# Side-chain swaps in a nanobody against a DUF3862 domain-containing protein

The target is a DUF3862 domain-containing protein from Gammaproteobacteria.

Target sequence: MKFKNVLFMLSAIMLLSACSKLTKDNYQQLEVGMSEGEVKAILGSADNCSQNIGTLTCVWGDEESKHIKVRFIADAAITFSNNGL

Starting nanobody, numbered sequentially along the chain: QLQLVESGGGLVQAGGSMRLSCAASGTDTNIFLGWHRQAPGKQRELVARIARRRTLYDDSVKGRFTISRDNTKNTVYLQMNSLKVEDTAVYYCAAITYRVTGTDPYFSKYWGQGTQVTVSS

This is the structural model for those sequences.
């Protein structure tokens, strides 16, 4: 039984799975008019979303460091910003 | 200022079709257009919207309703097919205009007066 080899392979897989979707290439794919679902297809699930009258603001990453922020009205993206990409 | 004028509502039997129209007065190219509806005792909800070339539909109307826009007339349409009694509501045209100046956008939301759609069994 090759338990040492299997454990070593699992460790390598876990290190590779740390890749982030917070990249300049992904940010550049965002377009005005995209729904929240279309943005999530690029960036994955948002880490935090807040609703203010008629406006939804979602943040991928940490707003205090590396992040992408998207603002929506009527489930259509209108503005994008980023930091640390 | 943007003005929205709806037309096309009325009474229709279940399984039937109806087309709503909304003329938006103005020349602003930075505009999202859509339809919302409010059934008795319920909150106003999004039905469909078109933003640039991208459409979005509420799940309850996908495959039955089609939103489209004629940019030369600045008019948005809602084609409603296979109508159900639960589609009965006041339908509101909605518009969002936006401009980006500096760091934050300016945006305004406009509503039409609403048009009644009644689907009878």
């Amino acid at each position: 039984m090759k338990f040492k080899n299997v454990l070593f392979m699992l460790s390598a897989i876990m290190l590779l799975s740390a890749c982030s979707k917070l990249t300049k290439d992904n940010y550049q794919q965002l377009e005005v008019g995209m729904s929240e679902g279309e943005v999530k297809a690029i960036l994955g699930s948002a880490d935090n979303c807040s609703q203010n009258i008629g406006t939804l603001t979602c943040v991928w990453g940490d707003e205090e460091s590396k992040h992408i922020k998207v603002r929506f009205i009527a489930d259509a993206a209108i503005t994008f910003s980023n930091n640390g990409l | 200022q943007l003005q929205l004028v709806e037309s096309g509502g009325g009474l229709v039997q279940a399984g039937g079709s109806m087309r709503l129209s909304c003329a938006a007065s103005g020349t602003d190219t930075n505009i999202f257009l859509g339809w919302h509806r409010q059934a008795p005792g319920k909150q106003r909800e999004l039905v469909a919207r078109i933003a640039r070339r991208r459409t979005l539909y509420d799940d309850s109307v996908k495959g039955r309703f089609t939103i489209s826009r004629d940019n030369t007339k600045n008019t948005v349409y809602l084609q409603m097919n296979s109508l159900k009694v639960e589609d009965t509501a006041v339908y509101y045209c909605a518009a969002i205009t936006y401009r980006v100046t500096g760091t934050d956008p300016y945006f305004s939301k406009y509503w039409g007066q609403g048009t009644q759609v009644t689907v009878s069994s």

All structures and binding effects described here are computed, not measured.

## Trial 1: L56F

With L56F, the binder is predicted to hold the target less firmly. In the starting design, our first parent, L56 in CDR2 rests against target D75. Phenylalanine may be too bulky or rigid for that spot, but the variant has no reliable pose in which to check. The parent keeps L56.

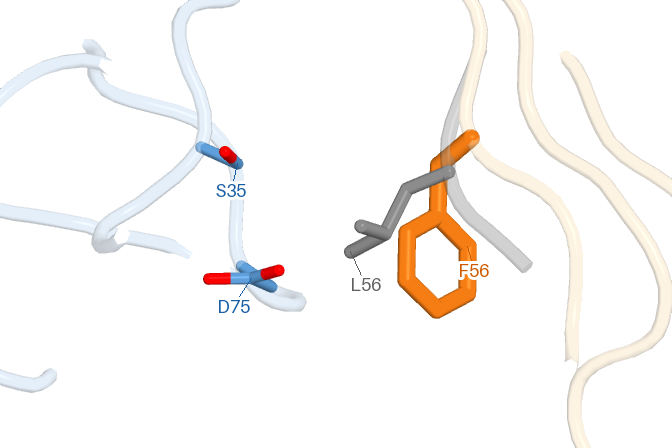
Binder swap L56F near target S35 and D75, with the old side chain in gray, the new one in orange and target residues in blue. Throughout, dashed lines are the polar contacts of just the one model drawn; the discussion ignores those that don't recur across predictions.

## Trial 2: K109A

Carrying K109A, the binder is expected to attach less firmly. Its K109, in CDR3, makes no lasting contact with the target, and the alanine variant cannot be placed with confidence. The contacts therefore don't explain the loss. The lysine stays.

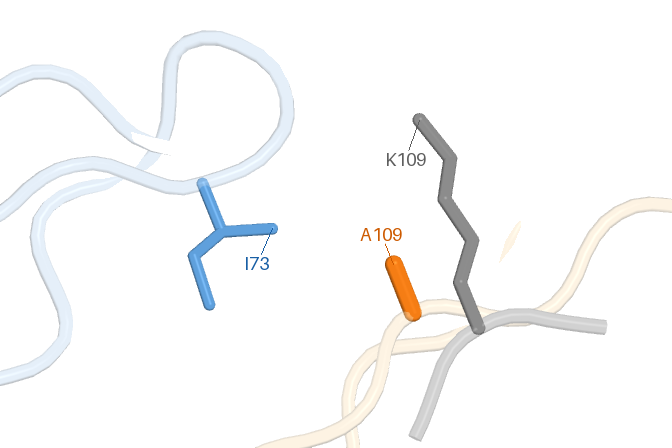
Binder swap K109A, shown with target I73.

## Trial 3: R54K

R54K is likely a setback for predicted binding. Binder R54, in CDR2, forms salt bridges with target E31 and E38 while lying against G33 and M34. Lysine keeps the charge but lacks arginine's broad guanidinium group, which may help this parent reach both carboxylates. That reading is tentative because the variant's pose is uncertain. The parent is unchanged.

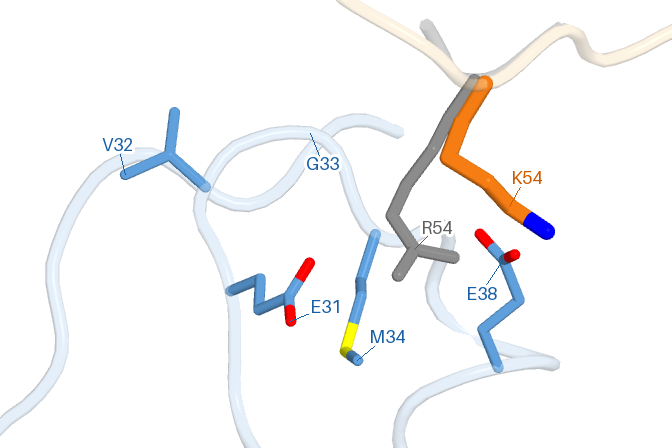
Binder swap R54K, with the variant laid onto the parent's pose, near target E31, G33, M34 and E38.

## Trial 4: P105L

The computed effect of P105L is favorable for binding. In the binder's CDR3, P105 touches target I78, whereas the new leucine sits against target I73. Nearby, binder F107 gains a contact with target T55.

Leucine offers a longer hydrophobic side chain and lifts proline's constraint on the backbone. Either could help the loop settle around target I73, which binder I96 and F107 already touch. This variant becomes the parent.

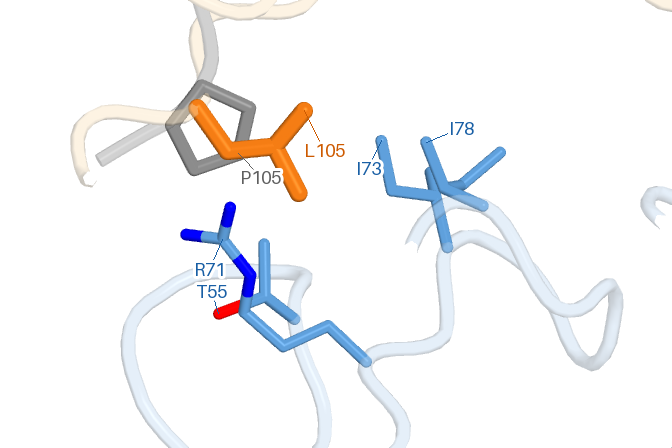
Binder swap P105L, with the old binder laid onto the new pose, near target T55, R71, I73 and I78.

## Trial 5: R53G and F107W

Given R53G and F107W, predicted binding rises. Binder R53 in CDR2 only grazes target E31, and the glycine has no persistent contact. In CDR3, W107 covers the same target residues as the phenylalanine: G54, T55 and I73. Binder L105 also picks up target R71.

The larger indole may cover that patch more fully, since a target glycine leaves room for a flat ring to approach. Alternatively, G53 may relax the binder's CDR2. Neither swap is tested alone, so the credit can't be assigned. Both go into the parent.

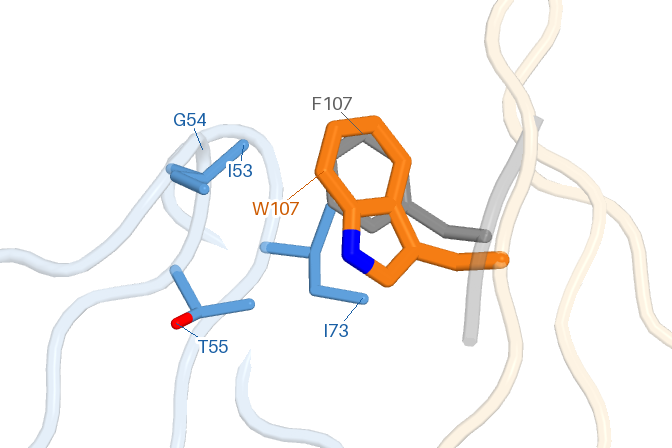
Binder swap F107W beside target I53, G54, T55 and I73.

## Trial 6: R52L

With R52L, the modelled hold on the target weakens. At this CDR2 position, arginine and leucine both lean on target V32. Elsewhere, binder I96 gains target A74, while binder L105 loses target R71.

Leucine looks like a natural partner for valine, but arginine's aliphatic stem can do that job too. The cost may lie in the lost charge or the small shift in CDR3. R52 stays.

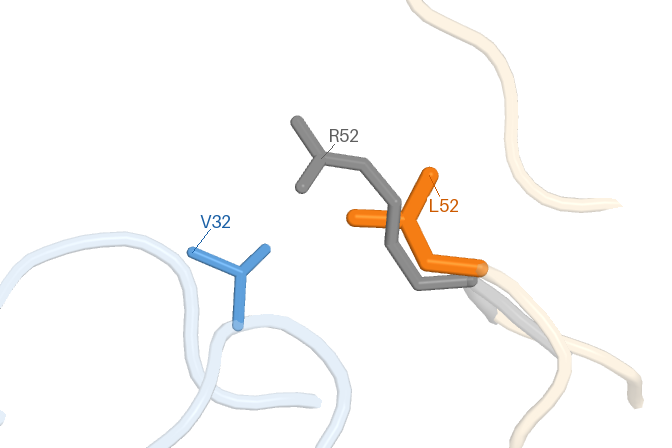
Binder swap R52L next to target V32.

## Trial 7: F32I

Carrying F32I, the binder is predicted to attach more firmly. Its CDR1 phenylalanine touches target A76 and I78, while the isoleucine meets target I73 and A74 instead. Binder W107 gives up target T55 along the way.

The smaller, branched side chain plausibly fits better into the hydrophobic cluster around target I73, alongside binder I96, L105 and W107. F32I joins the parent.

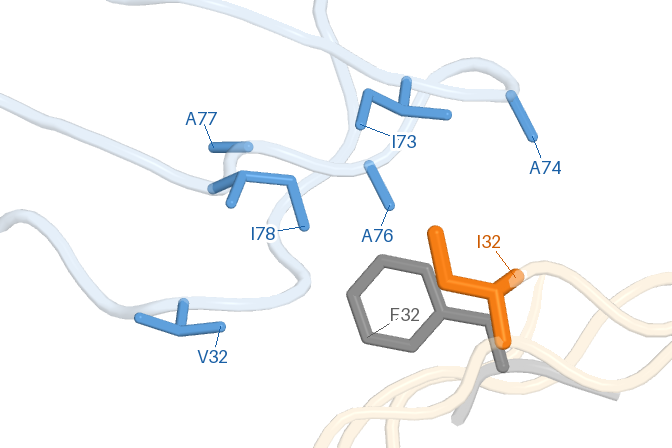
Binder swap F32I among target V32, I73, A74, A76 and I78.

## Trial 8: N30S and W107Y

Together, N30S and W107Y are a likely step back in computed binding. Binder position 30, in CDR1, has no stable contact with either side chain. Binder Y107 keeps target G54 and I73, adds T55, and hydrogen bonds to the backbone of target I53.

A longer contact list need not mean a better design. Tryptophan's broad nonpolar face may be worth more than the new hydrogen bond, though an indirect effect of N30S can't be excluded. Neither swap is kept.

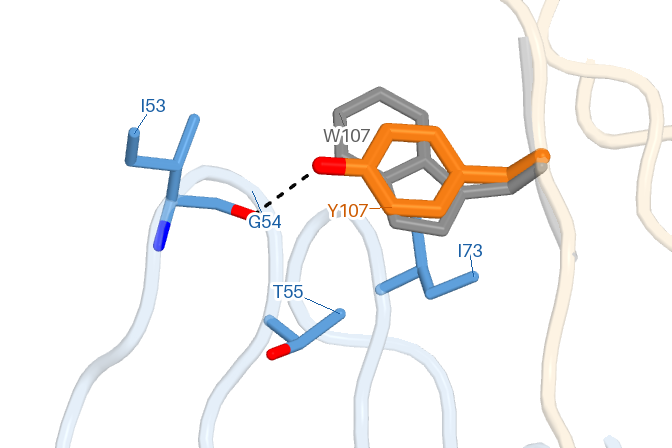
Binder swap W107Y beside target I53, G54, T55 and I73.

## Trial 9: D104Y and L105T

The predicted effect of D104Y with L105T is strongly unfavorable. Binder position 104 only brushes target R71, before and after. The clearer change is at binder 105, where leucine lies against target R71 and I73, while threonine hydrogen bonds to R71 and leaves I73. Binder W107 gains target I53.

Lost hydrophobic packing is a reasonable suspect, although this pair can't separate it from the removal of a negative charge at 104. The parent stands.

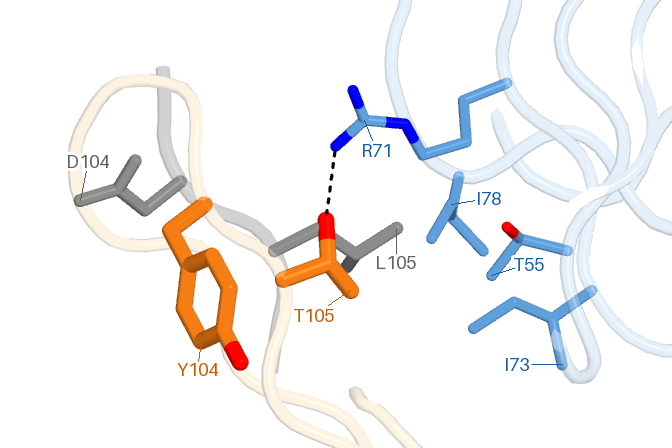
Binder swaps L105T and D104Y near target T55, R71, I73 and I78.

## Trial 10: L105G

Given L105G, modelled binding drops sharply. Glycine hardly reaches target R71 and no longer touches I73. Binder I32 also loses target A74, while W107 regains target T55.

This single swap shows how much the parent depends on L105. Removing the side chain probably leaves a gap in the cluster and makes CDR3 floppier. The leucine is retained.

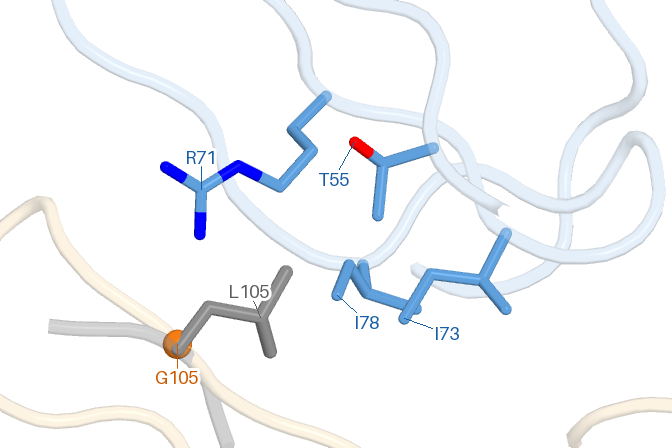
Binder swap L105G near target T55, R71, I73 and I78.

## Trial 11: L105D

With L105D, the binder is expected to hold the target far less firmly. Aspartate stays against target R71 and forms a salt bridge with it, but the I73 contact disappears. Binder T103 loses its backbone hydrogen bond to target R71, and binder I32 loses target A74. Binder W107 gains a hydrogen bond to the target backbone at I53.

The charge pair apparently can't pay for those losses. Proline, threonine, glycine and aspartate at 105 all miss target I73, which suggests that reaching it is leucine's advantage. The parent keeps L105.

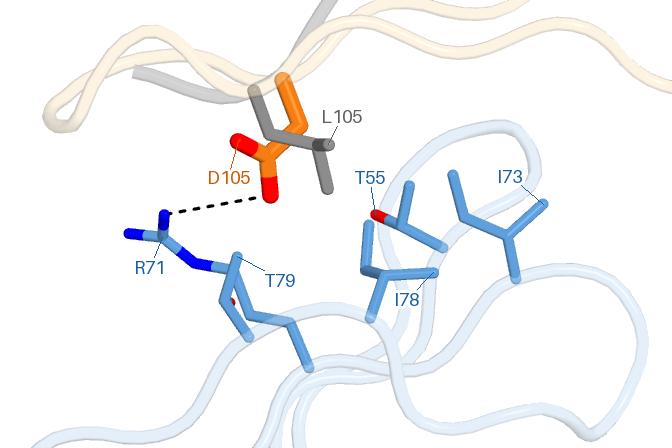
Binder swap L105D near target T55, R71, I73, I78 and T79.

## Trial 12: T103E

Carrying T103E, the binder is predicted to attach about as firmly as the parent. This CDR3 residue hydrogen bonds to target R71 through its backbone, and glutamate does the same without adding a salt bridge. A main-chain contact would explain why the side chain matters little here. The swap is not carried forward.

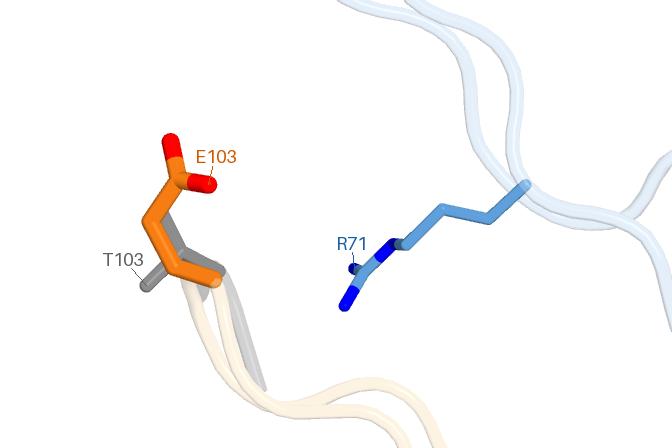
Binder swap T103E beside target R71.

## Trial 13: R49L and W107N

R49L with W107N is likely a major setback for predicted binding. Binder R49, in CDR2, hydrogen bonds to the backbone of target G33, A74 and D75 and rests on A76. Binder W107 covers target G54 and I73.

Leucine's side chain can't donate those hydrogen bonds, and asparagine offers little of the indole's surface. Either loss could be serious, but with two swaps and no trustworthy pose, the blame can't be divided. Both are dropped.

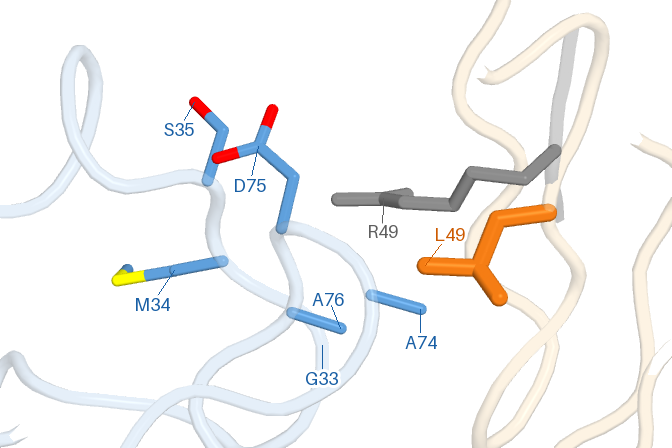
Binder swap R49L near target G33, A74, D75 and A76.

## Trial 14: L56N and T103W

The computed effect of L56N with T103W is roughly neutral. Binder N56 hydrogen bonds to target D75, replacing leucine's packing. Binder W103 keeps the backbone bond to target R71 and spreads across target T57, K69, V70, R71, T79, F80 and S81. Binder W107 gains target T55, and I32 loses target A74.

All that added surface brings no net gain. From this pair alone, the swaps could both be neutral or could cancel. The parent is unchanged.

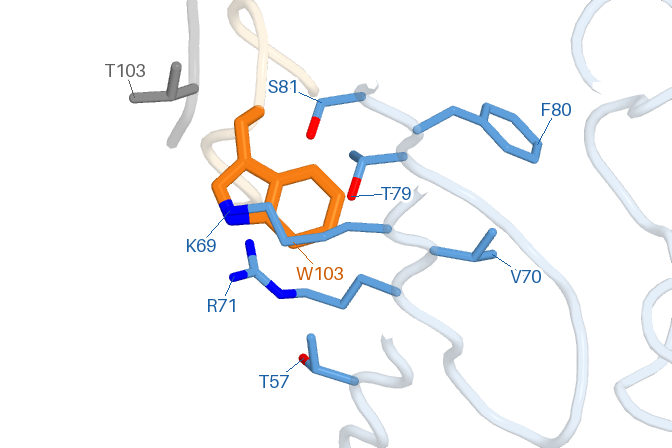
Binder swap T103W against target T57, K69, V70, R71, T79, F80 and S81.

## Trial 15: L56N

Given L56N alone, predicted binding drops. The asparagine again hydrogen bonds to target D75, and binder I32 again loses target A74. A polar contact that competes with water may be worth less than leucine's fit. Since phenylalanine also fares worse on the starting design, shape probably matters as well as hydrophobicity.

The comparison with trial 14 suggests that T103W offsets the cost of N56, though it is never tested beside L56. The leucine stays.

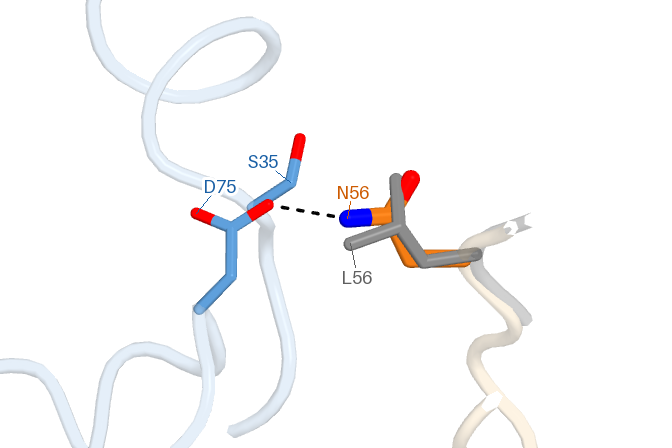
Binder swap L56N near target S35 and D75.

## Trial 16: R54K

With R54K on the present parent, the modelled hold is about as firm as before. Lysine keeps the salt bridge to target E31 and lies against E31, G33 and M34, but no longer pairs with target E38. Binder I32 loses target A74, so that contact seems dispensable too.

The same swap is unfavorable in trial 3. Perhaps better packing elsewhere now makes the second salt bridge less important, so a verdict on one parent may not transfer to another. R54 is kept.

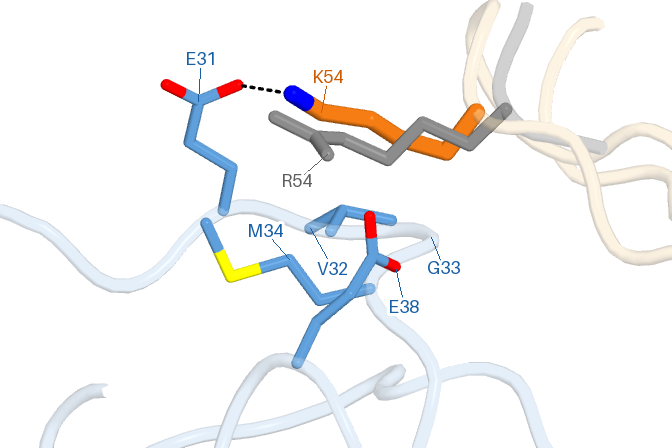
Binder swap R54K near target E31, G33, M34 and E38.

## Trial 17: R52F

Carrying R52F, the binder is expected to attach much less firmly. The ring keeps target V32 and extends to G33 and I78. Binder Y98 gains target I73 and W107 gains target T55, but I32 loses target A74 and binder R49 loses its hydrogen bond to the backbone of target G33.

The ring may disturb R49 by crowding that backbone. Leucine also does worse at 52 without breaking that bond, so arginine's charge or flexibility may matter in itself. The parent keeps R52.

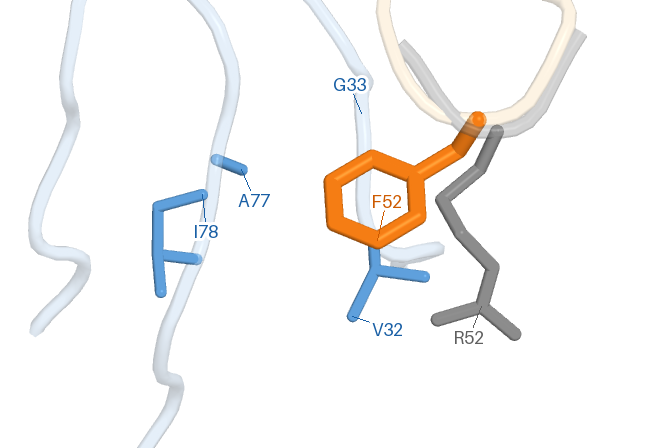
Binder swap R52F near target V32, G33, A77 and I78.

## The design with F32I, R53G, P105L and F107W

The best design in the series is the parent from trial 7. Its predicted binding is far better than the starting design's, and its interface is modelled with moderate confidence.

Final sequence: QLQLVESGGGLVQAGGSMRLSCAASGTDTNIILGWHRQAPGKQRELVARIARGRTLYDDSVKGRFTISRDNTKNTVYLQMNSLKVEDTAVYYCAAITYRVTGTDLYWSKYWGQGTQVTVSS

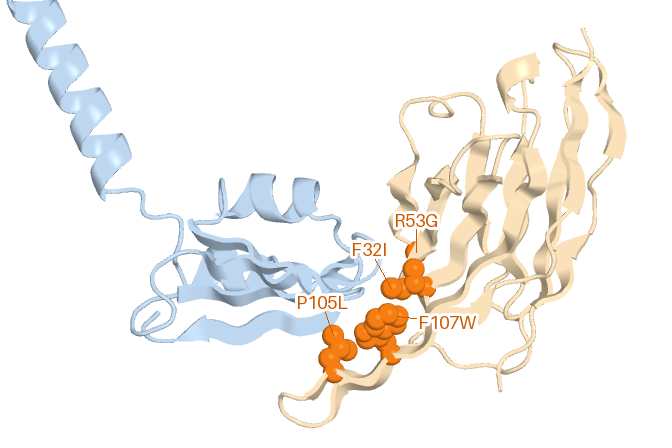
The whole final complex, with the target in pale blue, the binder in pale orange and the side chains that differ from the start as orange spheres.

## What this target wants from a binder

The predictions favor a hydrophobic cluster around target I73, built from binder I32, I96, L105 and W107. The clearest preferences are for isoleucine over phenylalanine at 32 and for a leucine at 105 that spans target R71 and I73. A broad aromatic at 107 also looks useful, though that evidence comes only from paired swaps. Binder Y98 and V100 extend the interface to target I78 and T79 but, like I96, are not varied.

In CDR2, the favored binder has R49 bonding to the target backbone at G33, A74 and D75, R52 against target V32, and L56 against target D75. A positive side chain at 54 pairs with target E31, and arginine is the safer choice across parents. Position 103 in CDR3 seems permissive, probably because it binds target R71 through its backbone.

The predictions argue against tiny or polar residues at binder 105, leucine or phenylalanine at 52, phenylalanine or asparagine at 56, and removing R49 and W107 together. On this surface, they give no reason to trade well-fitted nonpolar packing for an extra hydrogen bond or salt bridge.